# Side-chain swaps in a minibinder against a VOC domain-containing protein

The target was a VOC domain-containing protein from a Dehalococcoidia bacterium.

Target sequence: MSEASMRGPVLILITEDITRAIEYYRDTLGFELANAKPEDDPTWCLLKRDDVRIMFLGQHEHGDEEDGHNHDDEGQDHQHAPGVNSLYFYPDNVDALWDQLKDKIEVEVPLQDMDYGMREFTIRDPNGYALNFGTPNGG

Starting binder: PEAAAAAFVKGGTAVVAAALLEEKSPDDPKPLAVEMKTVPLRPGKWSTARFRLRDDGVERTYEVSVNRNGLTIREVN

Computed backbone of the complex, before any changes:
Amino acid sequence: MSEASMRGPVLILITEDITRAIEYYRDTLGFELANAKPEDDPTWCLLKRDDVRIMFLGQHEHGDEEDGHNHDDEGQDHQHAPGVNSLYFYPDNVDALWDQLKDKIEVEVPLQDMDYGMREFTIRDPNGYALNFGTPNGG
Amino acid sequence: PEAAAAAFVKGGTAVVAAALLEEKSPDDPKPLAVEMKTVPLRPGKWSTARFRLRDDGVERTYEVSVNRNGLTIREVN
């Protein structure tokens, strides 16, 4: 009776502030906190909502940063390719989600019909990730 | 254990993480080892860093390549 099943995926993201990430995703975006360790001052957490699972790994204040080299990203014009800082979610009702969130979040692109066939909005989370929420607009 | 990588791009750099995850719990993954580095991004090119992750006395070396649009990870000998 049982069929083979697939588990995952888990998105792995980086945050400077685990506690703030937990609070935003839980209290604003409706995720459930599934785990965070150490309990007092977590260095990672796992958040879940429906089929979406996100692990945040905490970036600590270590000074191994190399800034200012190679600014060729300045030479890229406004190409709309997905980046490593961008996520796409497929809510079952993007209009209802927009109505719930629009006054609570930093809106980057307001809800609209995109020319590639999606009804979509984009927000910026406190870590700097772009979160895209969309559904096909002919469905 | 399973290897995973993540990155966050800010300006001309990326914070890059490599992790070993517990294989037994794909629905509730647990990081067994994590290393993070800040990597300068190379215009029009991939930037690469090596990460050494230790779990239960076994060290594995991974090479993570990153640009503004993506990342890859592979184990190296």

All structures and binding outcomes here were predicted computationally, and none was measured in an assay.

## Arginine 68 to glutamate

Binder loop residue Arg68 formed a backbone-to-backbone hydrogen bond with target Val84. When glutamate was introduced, predicted binding weakened greatly, and the starting design remained the incumbent. The candidate could not be docked reliably. Glutamate retains the same backbone groups, so that bond offered no direct explanation.

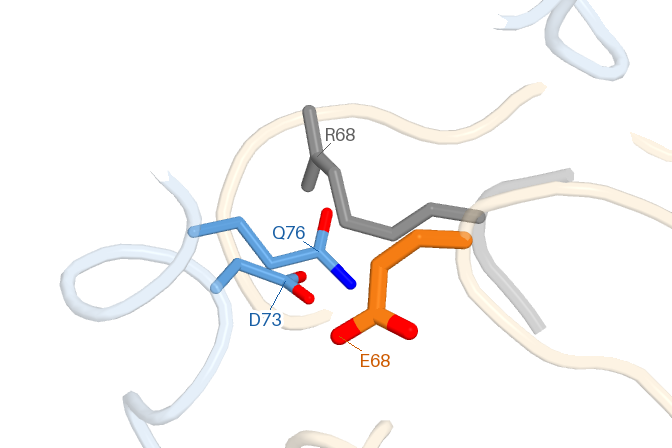
Arginine 68 to glutamate, overlaid on the earlier pose, with the old side chain gray, the new one orange and target Asp73 and Gln76 blue. Throughout, dashed lines are the polar contacts of just the one model drawn; the text counts only contacts that most of the models share.

## Aspartate 27 to asparagine and arginine 68 to lysine

Binder loop residue Asp27 grazed target Arg7, Lys48 and Arg53, among others, while Arg68 bonded to the target's Val84 backbone. Predicted binding strength was far lower than for the incumbent. No dependable pose emerged, and neither swap could be blamed individually.

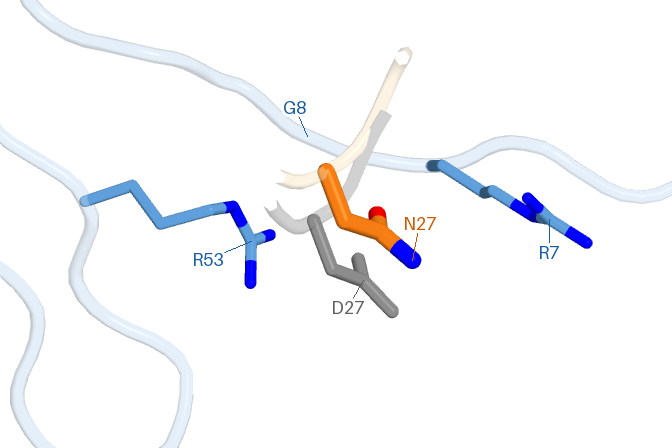
Aspartate 27 to asparagine, with target Arg7, Gly8 and Arg53.

## Valine 34 to tryptophan and arginine 74 to glutamate

Val34, on the binder's third strand, rested against target Leu57; Arg74, on the sixth, had no persistent target contact. The swaps rendered the binder more potent in the prediction, and this candidate became the incumbent. Trp34 touched target Thr43 and Leu57, and binder Pro31 and Lys37 gained target Leu57 and Asp67, respectively. Glu74 made no lasting contact. The broad indole plausibly covered more surface, although the swaps were not separated.

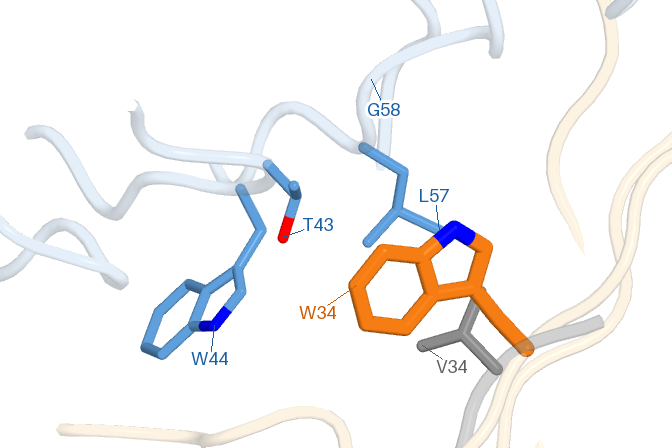
Valine 34 to tryptophan, with target Thr43, Trp44, Leu57 and Gly58.

## Tryptophan 34 to isoleucine

Binder Trp34 lay against target Thr43 and Leu57. With isoleucine there, predicted binding weakened, so tryptophan stayed. Ile34 touched target Trp44 and Leu57, but the new contacts of binder Pro31 and Lys37 disappeared. This suggested that the site preferred a large ring to a branched aliphatic group.

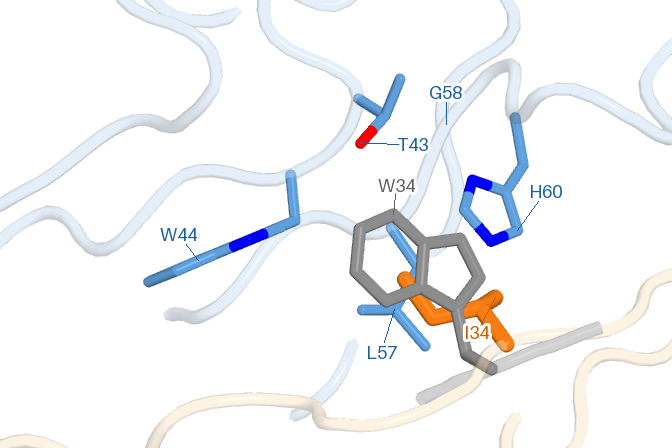
Tryptophan 34 to isoleucine, with target Thr43, Trp44 and Leu57.

## Alanine 6 to leucine

Ala6, on the binder's first strand, nestled against target Ile12 and Ile14. Computed binding strength for the leucine candidate fell below the incumbent's. Leu6 kept both partners, but amid other rearrangements binder Val15, Leu21 and Asp27 lost target Gln59, Met55 and Arg53, respectively. The extra bulk may have pushed neighboring segments away.

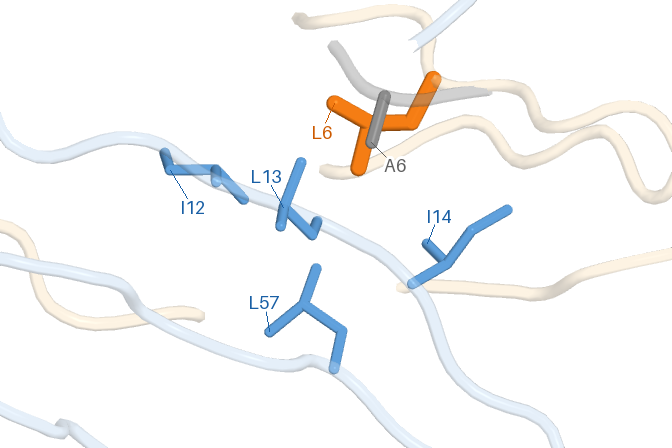
Alanine 6 to leucine, with target Ile12, Ile14 and Leu57.

## Valine 9 to lysine and valine 66 to isoleucine

Binder strand residue Val9 contacted target Val84 and hydrogen-bonded through its backbone to target Asn85; binder Val66 only brushed that same valine. The pair left the binder far less potent in the model, with no reliable placement. A charge beside a hydrophobic partner may have been costly, but lysine was not tested alone.

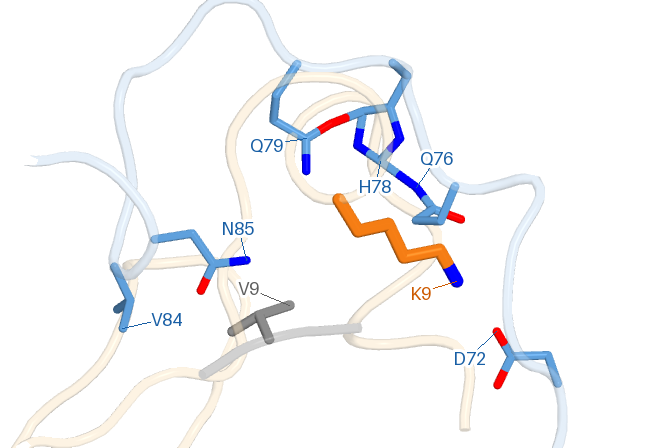
Valine 9 to lysine, overlaid on the earlier pose, with target Val84 and Asn85.

## Arginine 68 to glutamate, with Trp34 and Glu74 present

In the incumbent, Arg68 still bonded to the backbone of target Val84. When glutamate was introduced here, predicted binding stayed about the same, and arginine was retained. The pose shifted and Glu68 made no steady contact, while binder Trp34 gained a hydrogen bond to the target's Gly58 backbone. Stronger anchoring elsewhere may have cushioned a swap that the starting design tolerated poorly.

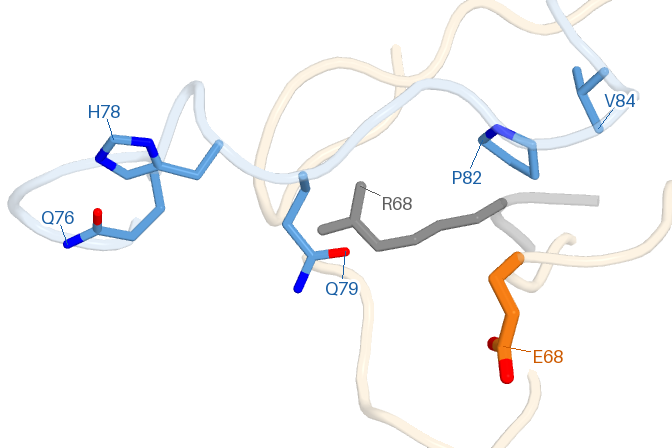
Arginine 68 to glutamate, with target Gln76, Pro82 and Val84.

## Alanine 5 to arginine and aspartate 28 to serine

Binder Ala5 lightly touched target Ile12, and binder loop residue Asp28 formed a salt bridge with target Lys48. Modelled binding strength was far below the incumbent's, and the pose was uncertain. Removing the salt bridge or placing a bulky cation near the isoleucine could each have contributed.

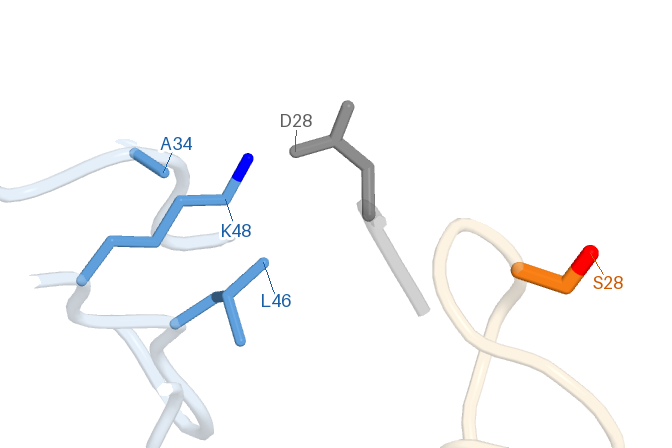
Aspartate 28 to serine, overlaid on the earlier pose, with target Ala34, Leu46 and Lys48.

## Alanine 4 to tryptophan and glycine 12 to asparagine

Binder strand residue Ala4 skimmed target Ile12, and loop residue Gly12 skimmed target Asp72. The swaps were predicted to render the binder much less potent. In a shifted pose, Trp4 settled on target Ile12 and Asn12 grazed target Gln76, while binder Ala6 lost Ile12. The indole may have displaced existing packing, though its effect was not isolated.

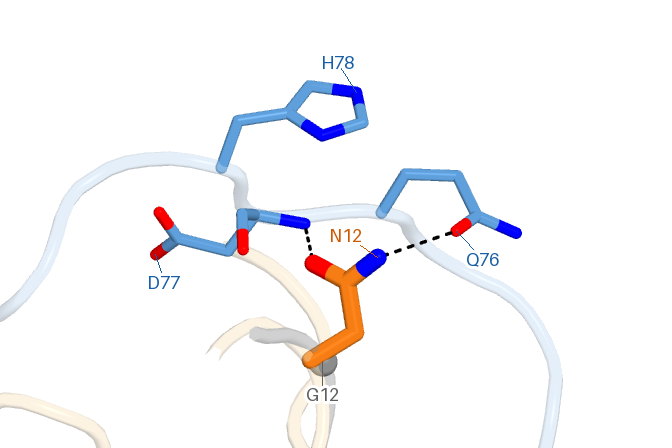
Glycine 12 to asparagine, with the old binder overlaid on the new pose, and target Gln76, Asp77 and His78.

## Threonine 38 to asparagine

Thr38, on the binder's third strand, made glancing contact with target Gly63, Asp64 and Glu66. With asparagine introduced, predicted binding weakened sharply and no trustworthy pose was found. Such light contacts did not explain the loss; asparagine's poorer strand propensity was one possibility.

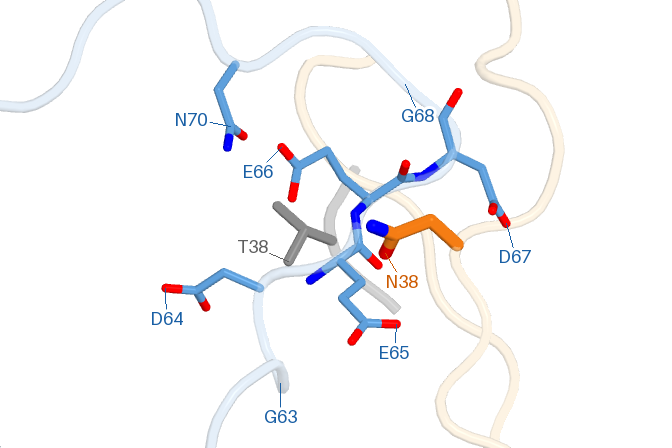
Threonine 38 to asparagine, overlaid on the earlier pose, with target Gly63, Asp64 and Glu66.

## Asparagine 69 to leucine

Binder loop residue Asn69 brushed target Ala81, Gly83 and Val84. Predicted binding strength was roughly level with the incumbent's, and the swap was not kept. Leu69 only skirted target Pro82, Gly83 and Val84, apparently burying little of its hydrophobic surface.

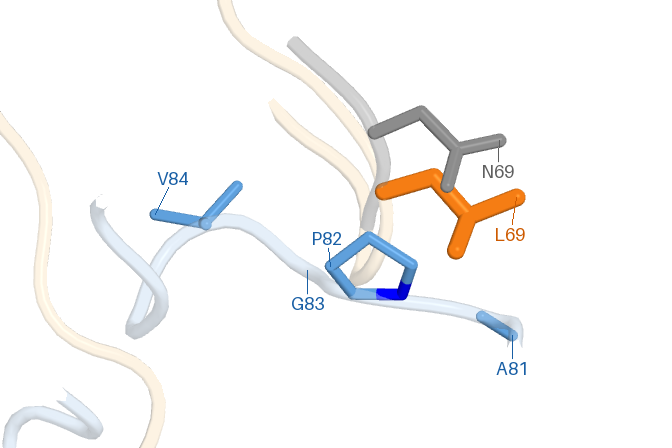
Asparagine 69 to leucine, with target Ala81, Pro82, Gly83 and Val84.

## Aspartate 27 to serine

Binder Asp27 formed salt bridges with target Arg7 and Arg53 and a backbone hydrogen bond to target Lys48. Serine rendered the binder neither more nor less potent in the model and was not adopted. Ser27 had no steady partner, but binder Asp28 took over target Arg53, possibly compensating.

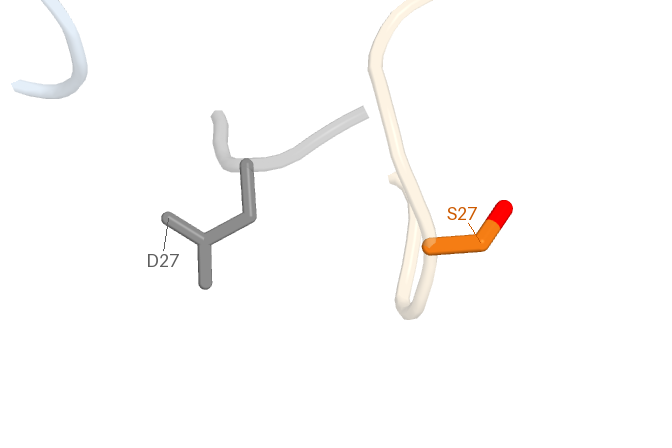
Aspartate 27 to serine, with the old binder overlaid on the new pose and no target residue near enough to draw.

## Proline 31 to glutamate

Binder loop residue Pro31 sat against target Trp44, Met55 and Leu57. When glutamate replaced it, predicted binding weakened greatly, leaving no credible pose. A polar side chain probably suited this hydrophobic patch poorly, and the loop also lost proline's rigidity.

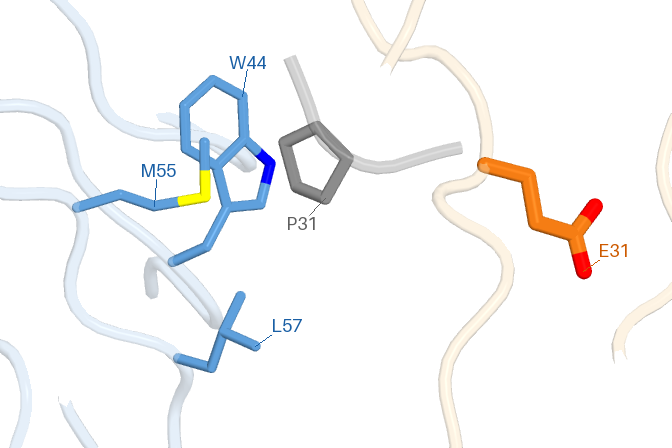
Proline 31 to glutamate, overlaid on the earlier pose, with target Trp44, Met55 and Leu57.

## Phenylalanine 8 to leucine

Phe8, on the binder's first strand, contacted target Asn85, Asn127, Gly128 and Tyr129. Predicted binding strength was higher with leucine, and this candidate became the incumbent. Leu8 touched target Ile14, Asn127 and Tyr129. Binder Ala7 gained a backbone hydrogen bond to target Tyr129, and binder Lys10 a salt bridge with target Glu16. The smaller side chain may have let the strand seat more closely.

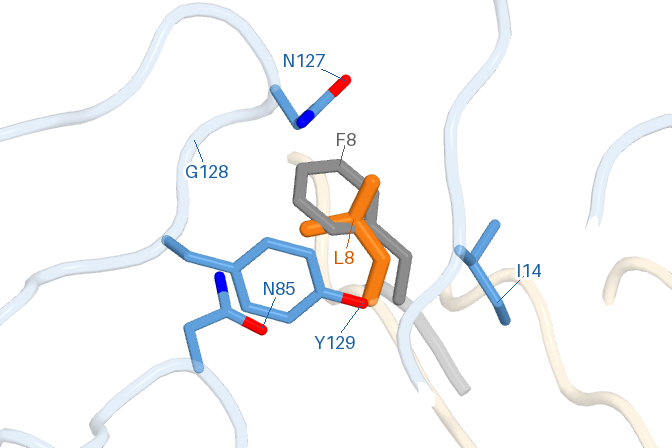
Phenylalanine 8 to leucine, with target Ile14, Asn85, Asn127 and Tyr129.

## Alanine 5 to glycine and proline 31 to asparagine

Binder Ala5 grazed target Ile12, while Pro31 covered target Trp44, Met55 and Leu57. These swaps made the binder far less potent in the prediction, and it could not be placed with confidence. The result fitted a need for nonpolar contact at position 31, although glycine might also have loosened the first strand.

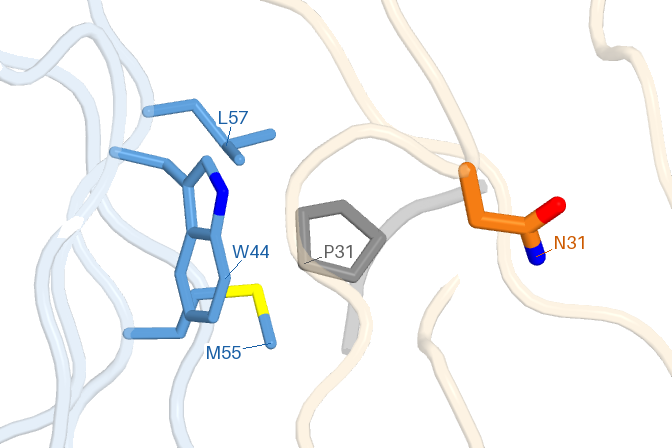
Proline 31 to asparagine, overlaid on the earlier pose, with target Trp44, Met55 and Leu57.

## Alanine 19 to isoleucine and lysine 37 to alanine

Ala19, on the binder's second strand, scarcely reached target Leu57, and binder Lys37 by then had no stable partner. With both swaps introduced, predicted binding improved, and the candidate became the incumbent. The pose shifted, Ile19 met target Ile12 and Leu57, and binder Leu21 also reached Ile12. Ala37 made no steady contact. Isoleucine plausibly filled a hydrophobic gap, though it was not tested alone.

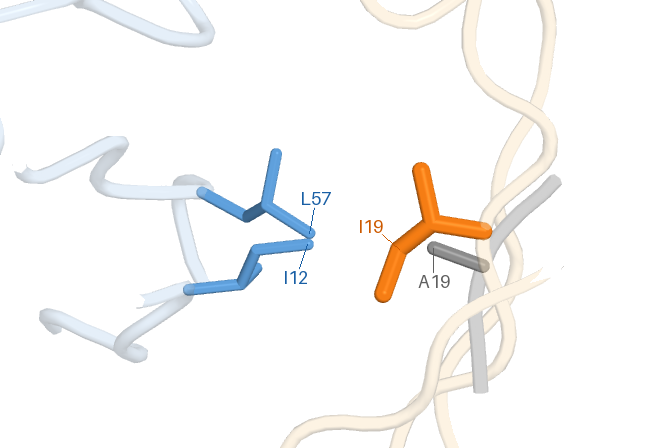
Alanine 19 to isoleucine, with target Ile12 and Leu57.

## Glycine 70 to serine

Gly70, on the binder's sixth strand, lay at the fringe of target Val84. Computed binding strength was about level with the incumbent's, so glycine stayed. Ser70 remained similarly peripheral, which probably limited its effect, although binder Arg68 lost a backbone hydrogen bond to target Gly83.

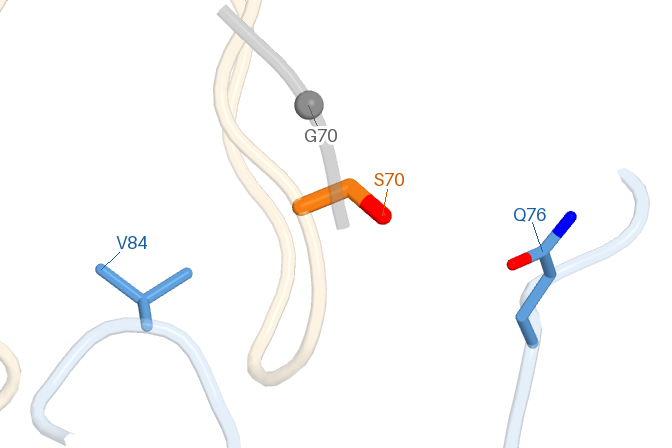
Glycine 70 to serine, with target Gln76 and Val84.

## Valine 9 to phenylalanine and proline 29 to phenylalanine

Binder Val9 contacted target Pro82, Val84 and Asn85, and binder loop residue Pro29 rested on target Val10, Leu46 and Met55. The swaps rendered the binder far less potent in the model. In a shifted pose, Phe9 lost target Pro82 and Phe29 traded target Leu46 for Ile12, while binder Ile19 and Leu21 lost target Ile12 and Met55, respectively. Either ring may have been too bulky.

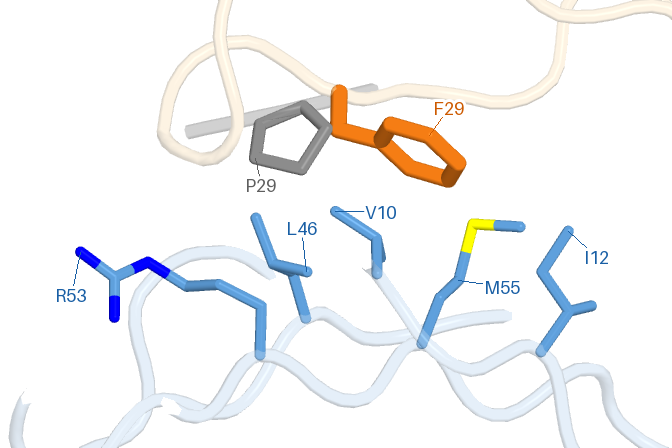
Proline 29 to phenylalanine, with target Val10, Ile12, Leu46 and Met55.

## The final design and what the predictions favored

The best design carried Leu8, Ile19, Trp34, Ala37 and Glu74. It was predicted to bind far better than the starting design, with a confidently modelled interface.

Final binder: PEAAAAALVKGGTAVVAAILLEEKSPDDPKPLAWEMATVPLRPGKWSTARFRLRDDGVERTYEVSVNRNGLTIEEVN

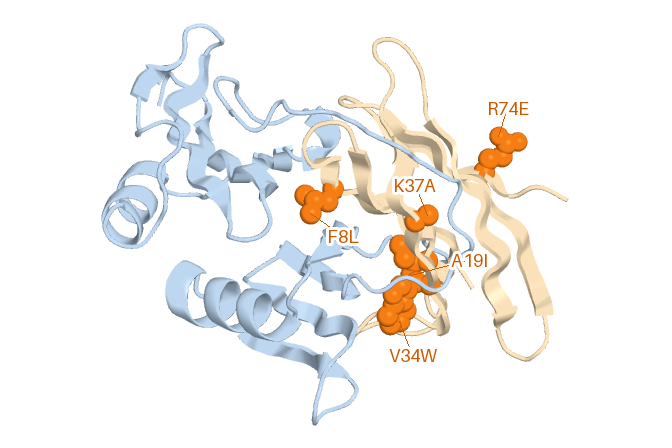
The final complex, with the target pale blue, the binder pale orange and side chains differing from the start as orange spheres.

The predictions favored closely fitted hydrophobic cover of the target's strands at Ile12, Ile14, Trp44, Met55 and Leu57. On the binder, this meant small Ala6, aliphatic Ile19 and Leu21, Pro29 and Pro31 in the loop, a large aromatic at position 34, and Met36 beside it. Leucine was preferred to phenylalanine at position 8, against target Tyr129, and compact Val9 was retained against target Val84.

Polar contacts completed the modelled interface. Binder Lys10 and Asp28 paired with target Glu16 and Lys48, and the backbones of binder Ala7, Val9 and Arg68 bonded to target Tyr129, Asn85 and Gly83/Val84, respectively. The swaps tried singly at binder positions 27, 69 and 70 mattered little.

The predictions argued against extra bulk at binder position 6, a polar residue at 31, isoleucine at 34 and asparagine at 38. Less certainly, because the swaps came in pairs, they also disfavored large rings at 4, 9 or 29, lysine at 9 and removal of the acid at 28.